The target was a bacterial EthD domain-containing protein.

Target sequence: MARALFLVLSNPADGRDDEYNKWYDEVHIRDVCEVPGVVSAQRYQVRPDVPPADVLPADGEAGDGRLPQRHLAVYELDDDPAKVFGEFITRVGDGRLPLSDTLDMSSVVMSVWEPGARWPA

Starting antibody Fv, with VH and VL each numbered sequentially: VH: QVQLQESGGDLVKPGGSLRLSCAASGFFHLFASMNWVRQAPGKGLEWLSSIKILKGKINYADSVKGRFTISRDNAKNSLYLQMNSLRAEDTAVYYCARSKTSDPKRLALHYWGQGTLVTVSS VL: QSALTQPPSASGSPGQSVTISCTGTSSDIGDYNSVSWYQQHPGKAPKLMIYEFNKRRSGVPDRFSGSKSGNTASLTVSGLQAEDEADYFCSSVDSSGRIVFGGGTKLTVL

Computed backbone of the complex, before any changes:
């Protein structure tokens, strides 16, 4: 059975990209996987050249239809996503899951996804 | 997308108590603040209270300090407003609203519920 | 407690421009504050139009613009249309994250 996913979009603080990625890769994803119910992590980086910018309309906040965040972390969950998410927030808030100052806190957007149909099955 | 839904509005007598809830779904902005705002019939908007998601810092407007208590439940992604010692002037539509950030230079209420009516009357 | 001052009403004919002001003290409207504008139609929740003085929320027509001069923020609605008839509220945010709203302006399209 496919697992539920906890997705985290974020950006580094201005000019802190290398430190942010080092902290994320070497420390942060392991810290998040210590939250009960988090079983794996995979990071992804946006390809801004796919699709090319010239085929996207520009309007509103984003201007060109793209997400402002350039980095995605995908965590697989093996427990109730609400419980896991709540525990994650609690640990961040009380300091048991420290966040680096290389992370732009205002960039962090999170969501939980339940599995749907899969093909091939 | 973010959806907010208030509940718990009712008719209560002066001096009574009421607990409002706000359920949220969709994307979650880690550095956001969650807010209660009210609007008396035919009047403007009045900010009442906020809570930061991460560190839980709470603010109240002077008009409700000591009578209202804001709280949230991380697992339920829900915001609450406990209202005690209600007065006729607390009659209003109560809105739940959420920002994308708690940074005062960038804070705006990007997401609003549709409101829940509280009537305080004898 | 600080208050933001708005004119109680404003009006214009279709196609005209209307500017709504929002005046506070330097502690209400200054370098550290975020000023926003909200539109509210009767019976509806407020909708964020402009934030950080002049940033337009996604989906808001570009005929809505915001500006700041001194301790006054302004919302300008150009090319006025019937659906722009609504109440408009400004807000500011202090350094602790507390929010204050202006008294609101009822915009009438003649």
């Amino acid at each position: 059975m496919a697992r539920a996913l906890f997705l985290v979009l974020s950006n580094p603080a201005d000019g802190r990209d290398d430190e942010y990625n080092k902290w994320y890769d070497e420390v942060h994803i392991r810290d998040v996987c210590e939250v009960p119910g988090v079983v794996s992590a995979q990071r992804y980086q946006v390809r801004p050249d796919v699709p090319p910018a010239d085929v996207l309309p520009a309007d509103g906040e984003a201007g060109d239809g793209r997400l402002p965040q350039r980095h995605l972390a995908v965590y697989e969950l093996d427990d109730d996503p609400a419980k896991v998410f709540g525990e994650f927030i609690t640990r961040v808030g009380d300091g048991r899951l420290p966040l680096s100052d290389t992370l732009d806190m205002s960039s962090v957007v999170m969501s939980v996804w339940e599995p749907g149909a899969r093909w091939p099955a | 997308q973010v959806q907010l839904q208030e509940s718990g509005g009712d008719l209560v007598k002066p001096g009574g108590s009421l607990r409002l809830s706000c359920a949220a779904s969709g994307f979650f902005h880690l550095f956001a603040s969650m807010n209660w705002v009210r609007q008396a019939p035919g009047k403007g908007l009045e900010w009442l209270s906020s809570i930061k998601i991460l560190k839980g810092k709470i603010n109240y407007a002077d008009s409700v300090k000591g009578r209202f208590t804001i709280s949230r439940d991380n697992a339920k992604n829900s915001l609450y407003l406990q209202m005690n010692s209600l007065r006729a002037e607390d009659t209003a539509v109560y809105y739940c609203a959420r920002s994308k950030t708690s940074d005062p230079k960038r804070l705006a209420l990007h997401y609003w519920g549709q409101g829940t009516l509280v009537t305080v009357s004898s | 407690q600080s208050a933001l001052t708005q004119p109680p009403s404003a009006s214009g004919s279709p196609g005209q421009s209307v500017t709504i002001s929002c005046t506070g003290t330097s502690s209400d409207i200054g370098d550290y504050n975020s000023v926003s504008w909200y539109q509210q139609h009767p019976g509806k929740a407020p909708k964020l139009m402009i934030y950080e003085f002049n940033k337009r929320r996604s989906g808001v027509p570009d005929r809505f613009s915001g500006s700041k001069s001194g301790n006054t923020a302004s919302l300008t609605v150009s090319g006025l249309q019937a659906e722009d008839e609504a109440d408009y509220f400004c807000s500011s945010v202090d350094s602790s994250g507390r929010i204050v709203f202006g008294g609101g302006t009822k915009l009438t399209v003649l």

None of these binders was made or tested, so every structure and binding effect is a prediction.

## Mutant 1: VH 30 and VL 57

The first mutant had threonine in place of VH Leu30 and lysine in place of VL Arg57. The leucine had rested against target Val108 and Met110, with a backbone hydrogen bond to Val108, while the arginine only grazed target Glu61.

Predicted binding was greatly reduced, and the starting design remained the reference. No reliable pose emerged, perhaps because the smaller, more polar threonine suited that hydrophobic patch poorly.

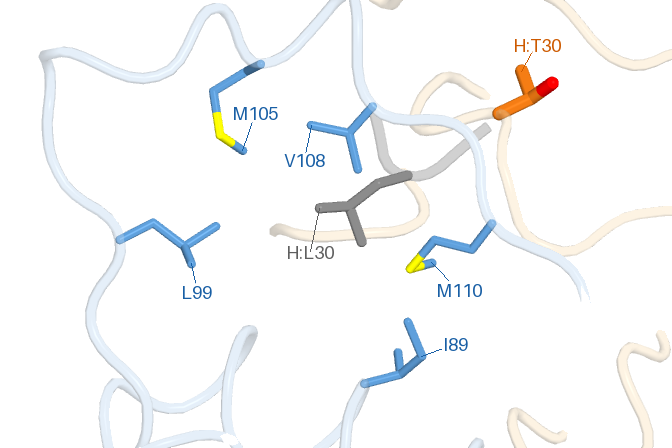
Threonine (orange) in place of VH Leu30 (gray), overlaid on the reference pose near target Val108 and Met110 (blue). Each close-up shows one of several predicted models, with close polar atoms joined by dashes; a bond that most other predictions lack is treated as absent in the text.

## Mutant 2: VH 28 and VL 57

Next came methionine in place of VH Phe28 and glutamate in place of VL Arg57, the neighbor of target Glu61. Phe28 had touched target Phe85, Ile89 and Met110, and shared a backbone hydrogen bond with Met110.

The pair was predicted to stabilize the complex and was carried forward. Met28 kept those contacts except Ile89. Glu57 made no lasting contact, and target Glu61 lost both its salt bridge to VH Lys100 and its packing with VL Ser58. These losses did not explain the gain, and neither mutation could be credited alone.

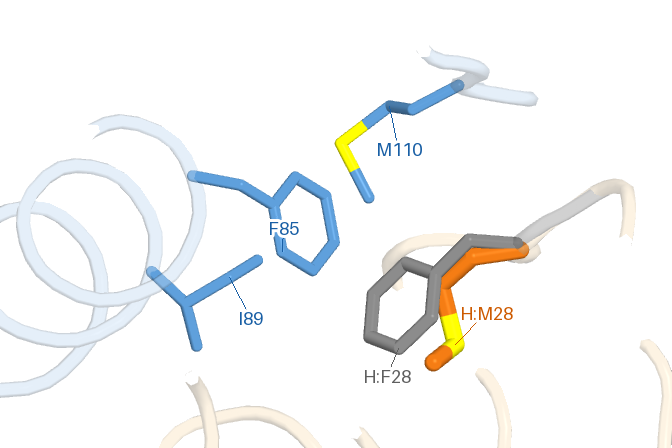
Methionine in place of VH Phe28, beside target Phe85, Ile89 and Met110.

## Mutant 3: VH 53

Glutamate went in place of VH Ile53, which had leaned on target Ile89.

This mutant was far inferior by the score and could not be placed with confidence. Putting a charge against a hydrophobic helix residue probably cost both packing and hydration.

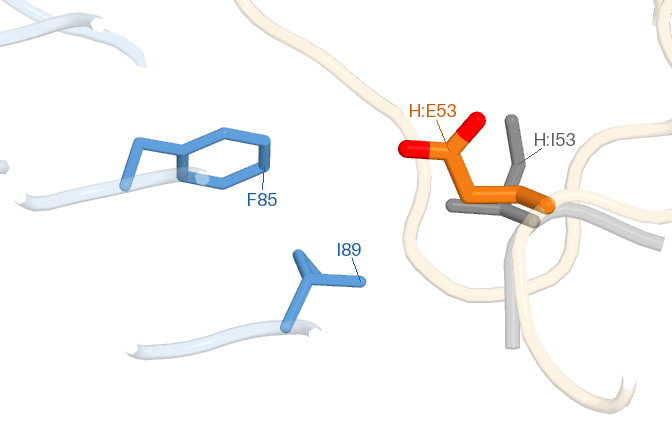
Glutamate in place of VH Ile53, near target Phe85 and Ile89.

## Mutant 4: VH 30 and 53

Threonine in place of VH Leu30 was paired with valine in place of VH Ile53. The leucine had covered target Val108 and Met110, and the isoleucine target Ile89.

Predicted binding fell sharply, leaving the pose uncertain. Both side chains had shrunk, which may have left the target's nonpolar surface underfilled.

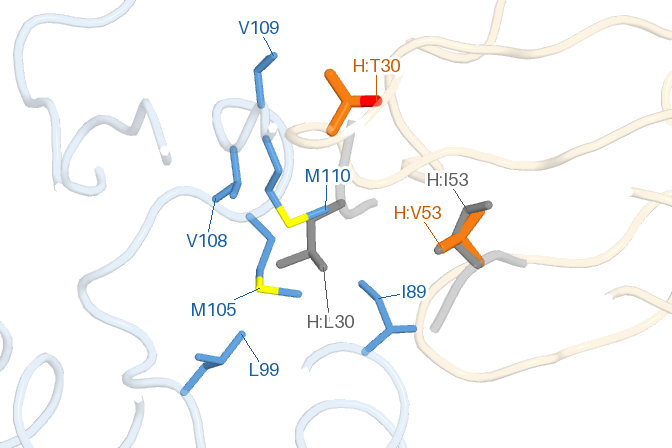
Threonine and valine in place of VH Leu30 and Ile53, overlaid on the reference pose near target Ile89, Val108 and Met110.

## Mutant 5: VH 28

This mutant had tyrosine in place of VH Met28, which had nestled against target Phe85 and Met110.

Predicted binding was reduced. Tyrosine kept the same partners and backbone hydrogen bond, so the contacts offered no explanation. Since phenylalanine had fitted here earlier, the added hydroxyl was a likelier problem than the ring.

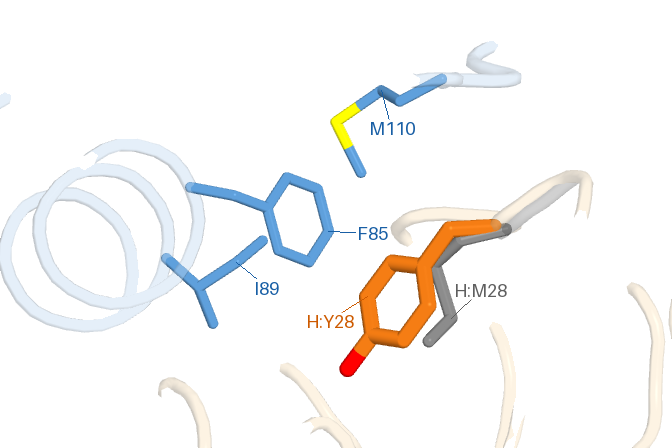
Tyrosine in place of VH Met28, beside target Phe85, Ile89 and Met110.

## Mutant 6: VH 54 and 101

The mutations were glutamate in place of VH Leu54, which had touched target Val92, and glycine in place of VH Thr101, a hydrogen-bond partner of target Ser106.

Together they were predicted to destabilize the complex severely. No dependable pose was found. A charge beside the target's valine was a plausible cause, though glycine could also have loosened CDR-H3.

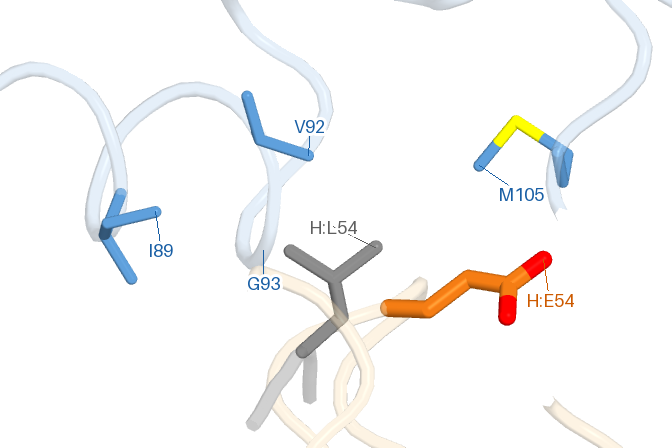
Glutamate in place of VH Leu54, near target Ile89, Val92 and Met105.

## Mutant 7: VH 31 and 106

Tyrosines went in place of VH Phe31 and VH Arg106. The phenylalanine had lain against target Met105 and Ser106, and the arginine had hydrogen-bonded to that serine.

Predicted binding was essentially unchanged, and the reference stayed. Tyr31 retained the packing, while Tyr106 had no persistent partner, suggesting that the arginine's bond mattered little.

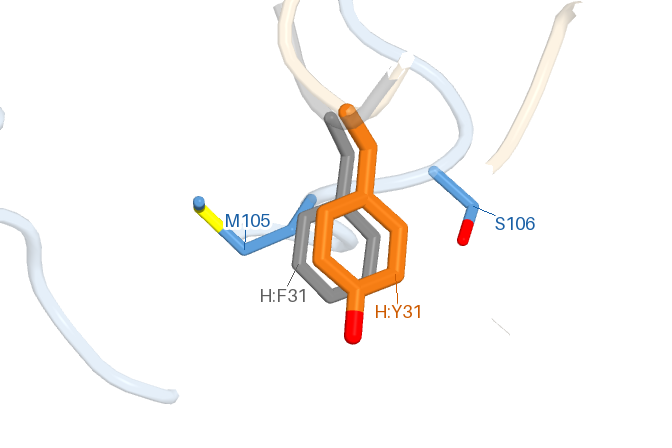
Tyrosine in place of VH Phe31, beside target Met105 and Ser106.

## Mutant 8: VH 27 and 28

Arginine in place of VH Phe27 accompanied valine in place of VH Met28. Phe27 had spanned target strand residues Val109, Ser111 and Trp113, while Met28 had reached target Phe85 and Met110.

By the score, the result was far inferior, and its pose was unresolved. Arginine may have been a poor substitute for the flat ring, or valine too short for its site.

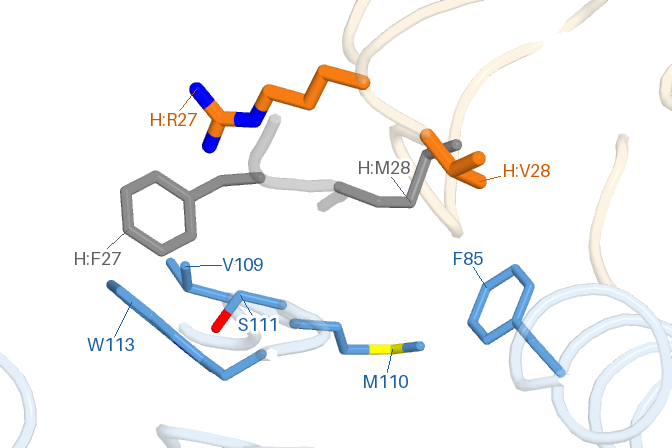
Arginine and valine in place of VH Phe27 and Met28, near target Phe85, Val109, Met110 and Trp113.

## Mutant 9: VH 30 and 54

Here alanine stood in place of VH Leu30, the partner of target Val108 and Met110, and isoleucine in place of VH Leu54, the partner of target Val92.

Predicted binding was much reduced. Yet Ala30 kept the leucine's partners and backbone bond, and Ile54 touched target Ile89 as well as Val92. VH Thr101 lost its bond to target Ser106. Alanine's methyl group probably filled too little space, even with the same neighbors.

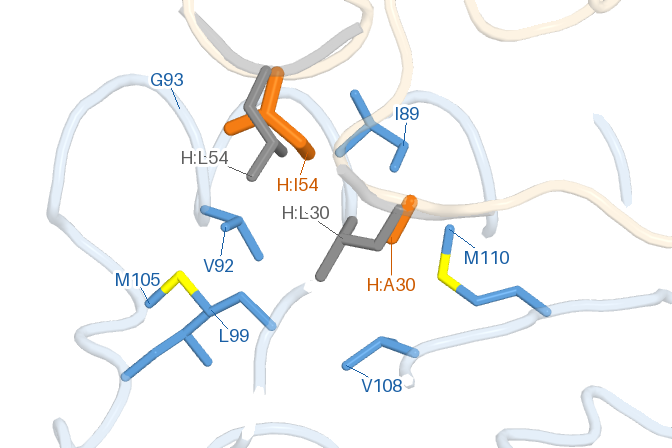
Alanine and isoleucine in place of VH Leu30 and Leu54, near target Ile89, Val92, Val108 and Met110.

## Mutant 10: VH 106

Histidine was tried in place of VH Arg106, which had hydrogen-bonded to target Ser106.

The mutant was about level with the reference by the score and was not kept. Histidine made no stable contact, again suggesting that this bond was dispensable.

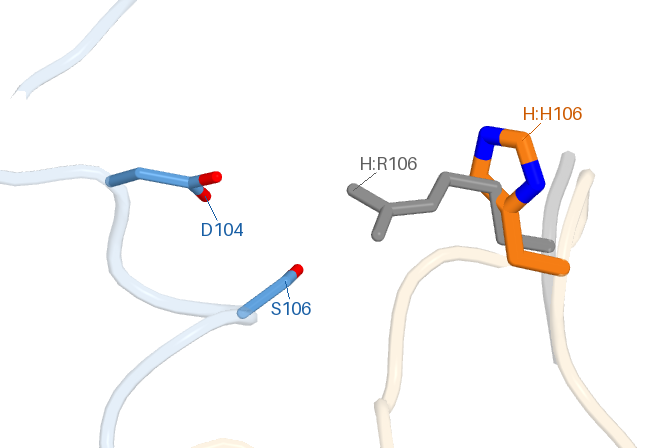
Histidine in place of VH Arg106, near target Asp104 and Ser106.

## Mutant 11: VH 30 and 106

Methionine in place of VH Leu30 came with asparagine in place of VH Arg106. The leucine had contacted target Val108 and Met110, and the arginine target Ser106.

The combination was predicted to destabilize the complex greatly and gave no trustworthy pose. Because VH 106 had tolerated other mutations, suspicion fell on methionine, which is hydrophobic but lacks leucine's branched shape.

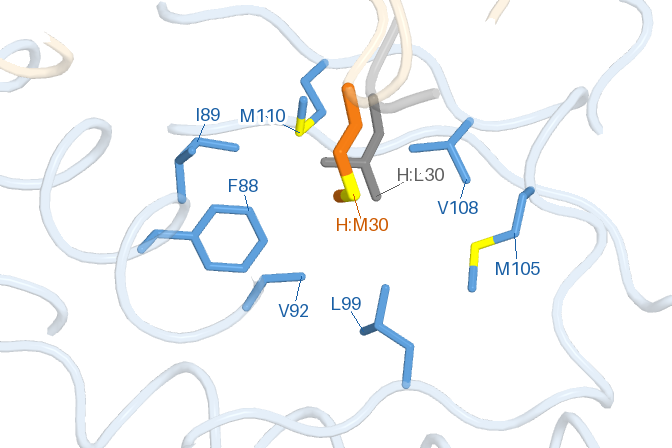
Methionine in place of VH Leu30, among target Phe88, Val92, Val108 and Met110.

## Mutant 12: VH 30 and 55

Alanine returned in place of VH Leu30, now with arginine in place of VH Lys55. The leucine had sat against target Val108 and Met110, and the lysine against target Gly93.

Predicted binding dropped steeply, and no clear pose formed. Lost bulk at VH 30 was again the likeliest reason, although arginine may have contributed.

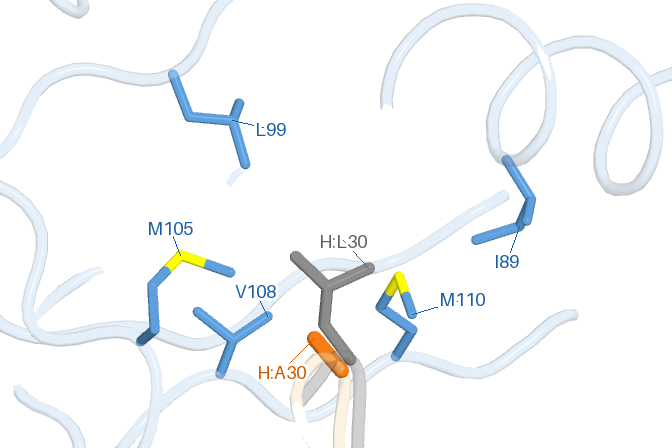
Alanine in place of VH Leu30, near target Leu99, Val108 and Met110.

## Mutant 13: VH 31

Aspartate went in place of VH Phe31, whose ring had rested on target Met105 and Ser106.

Predicted binding was improved, making this the new reference. Asp31 only brushed target Met105, and VH Thr101 lost its bond to target Ser106, so the contacts did not account for the gain. The site may have been exposed enough to suit a small, hydrated side chain.

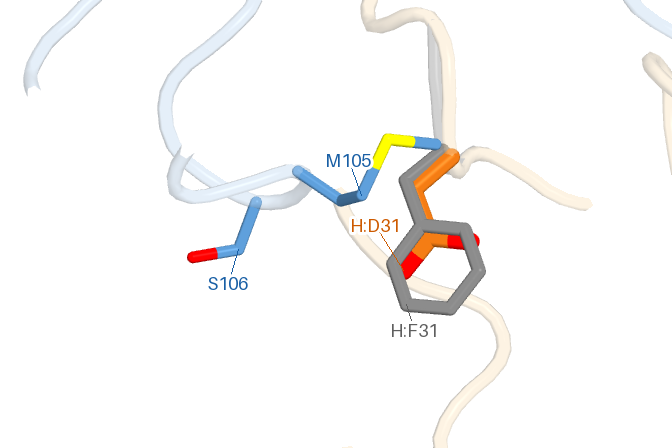
Aspartate in place of VH Phe31, beside target Met105 and Ser106.

## Mutant 14: VH 26 and 28

This mutant combined proline in place of VH Gly26 with serine in place of VH Met28. The glycine had no regular target contact, whereas the methionine had packed against target Phe85 and Met110.

It proved far inferior by the score, with no convincing pose. Proline may have distorted CDR-H1, and serine offered little hydrophobic surface.

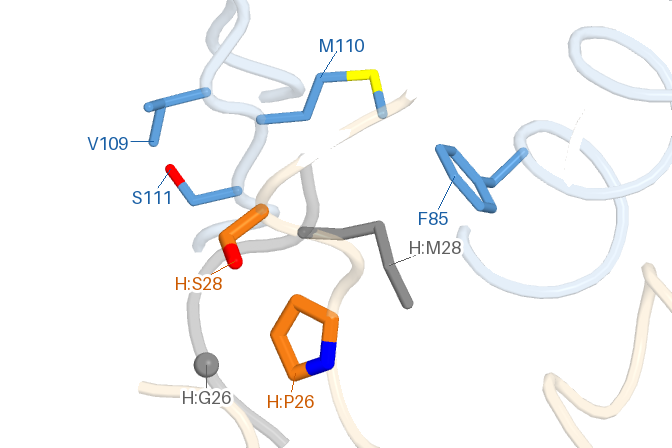
Proline and serine in place of VH Gly26 and Met28, near target Phe85, Val109 and Met110.

## Mutant 15: VH 28 and 54

Phenylalanine in place of VH Met28 was joined by isoleucine in place of VH Leu54. The methionine had touched target Phe85 and Met110, and the leucine target Val92.

The pair was predicted to stabilize the complex and was kept. Phe28 preserved the packing and backbone bond and regained target Ile89, while Ile54 shifted to target Met105. VH Asp31 now touched target Ser106, VH Ile53 met target Ile89 again, and VH Lys55 traded its packing on target Gly93 for a backbone hydrogen bond. The two loops may have settled more snugly, though neither mutation was tested alone.

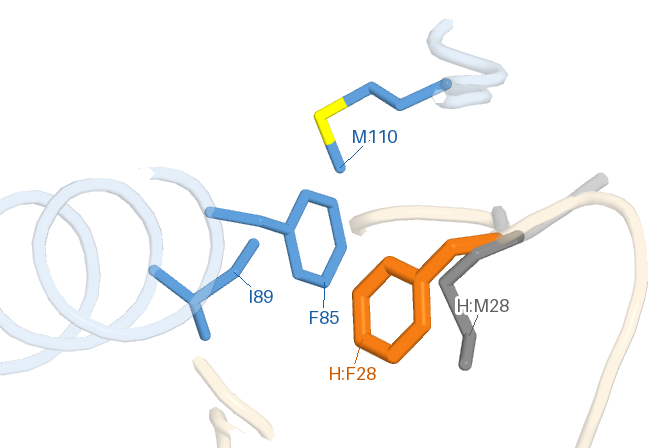
Phenylalanine in place of VH Met28, beside target Phe85, Ile89 and Met110.

## What the predictions favored

Mutant 15 was the best overall, far superior to the start by the score. It carried aspartate in place of VH Phe31, isoleucine in place of VH Leu54 and glutamate in place of VL Arg57.

Final sequence: VH: QVQLQESGGDLVKPGGSLRLSCAASGFFHLDASMNWVRQAPGKGLEWLSSIKIIKGKINYADSVKGRFTISRDNAKNSLYLQMNSLRAEDTAVYYCARSKTSDPKRLALHYWGQGTLVTVSS VL: QSALTQPPSASGSPGQSVTISCTGTSSDIGDYNSVSWYQQHPGKAPKLMIYEFNKRESGVPDRFSGSKSGNTASLTVSGLQAEDEADYFCSSVDSSGRIVFGGGTKLTVL

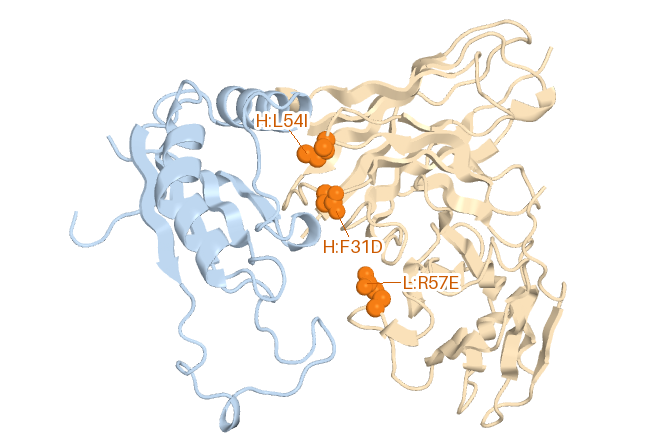
The final complex, with the target pale blue, the binder pale orange and side chains that differ from the start as orange spheres.

The predictions favored a CDR-H1 that hydrogen-bonded to the target's backbone at Val108 and Met110 and covered the nearby hydrophobic surface. That meant phenylalanine at VH 27, phenylalanine or methionine at VH 28, and leucine at VH 30. Every mutant lacking that leucine fared far worse, although each carried a second mutation. Branched hydrophobic residues suited VH 53 and 54. VH His29 and framework Asn74 also contacted the target but were never varied.

There was more freedom at VH 31, where aspartate was preferred to phenylalanine, and at VH 106, whose hydrogen bond seemed optional. The predictions argued against glutamate at VH 53 and tyrosine at VH 28. Less directly, through paired mutations, they also disfavored charge at VH 27 or 54 and small side chains at VH 28 or 30.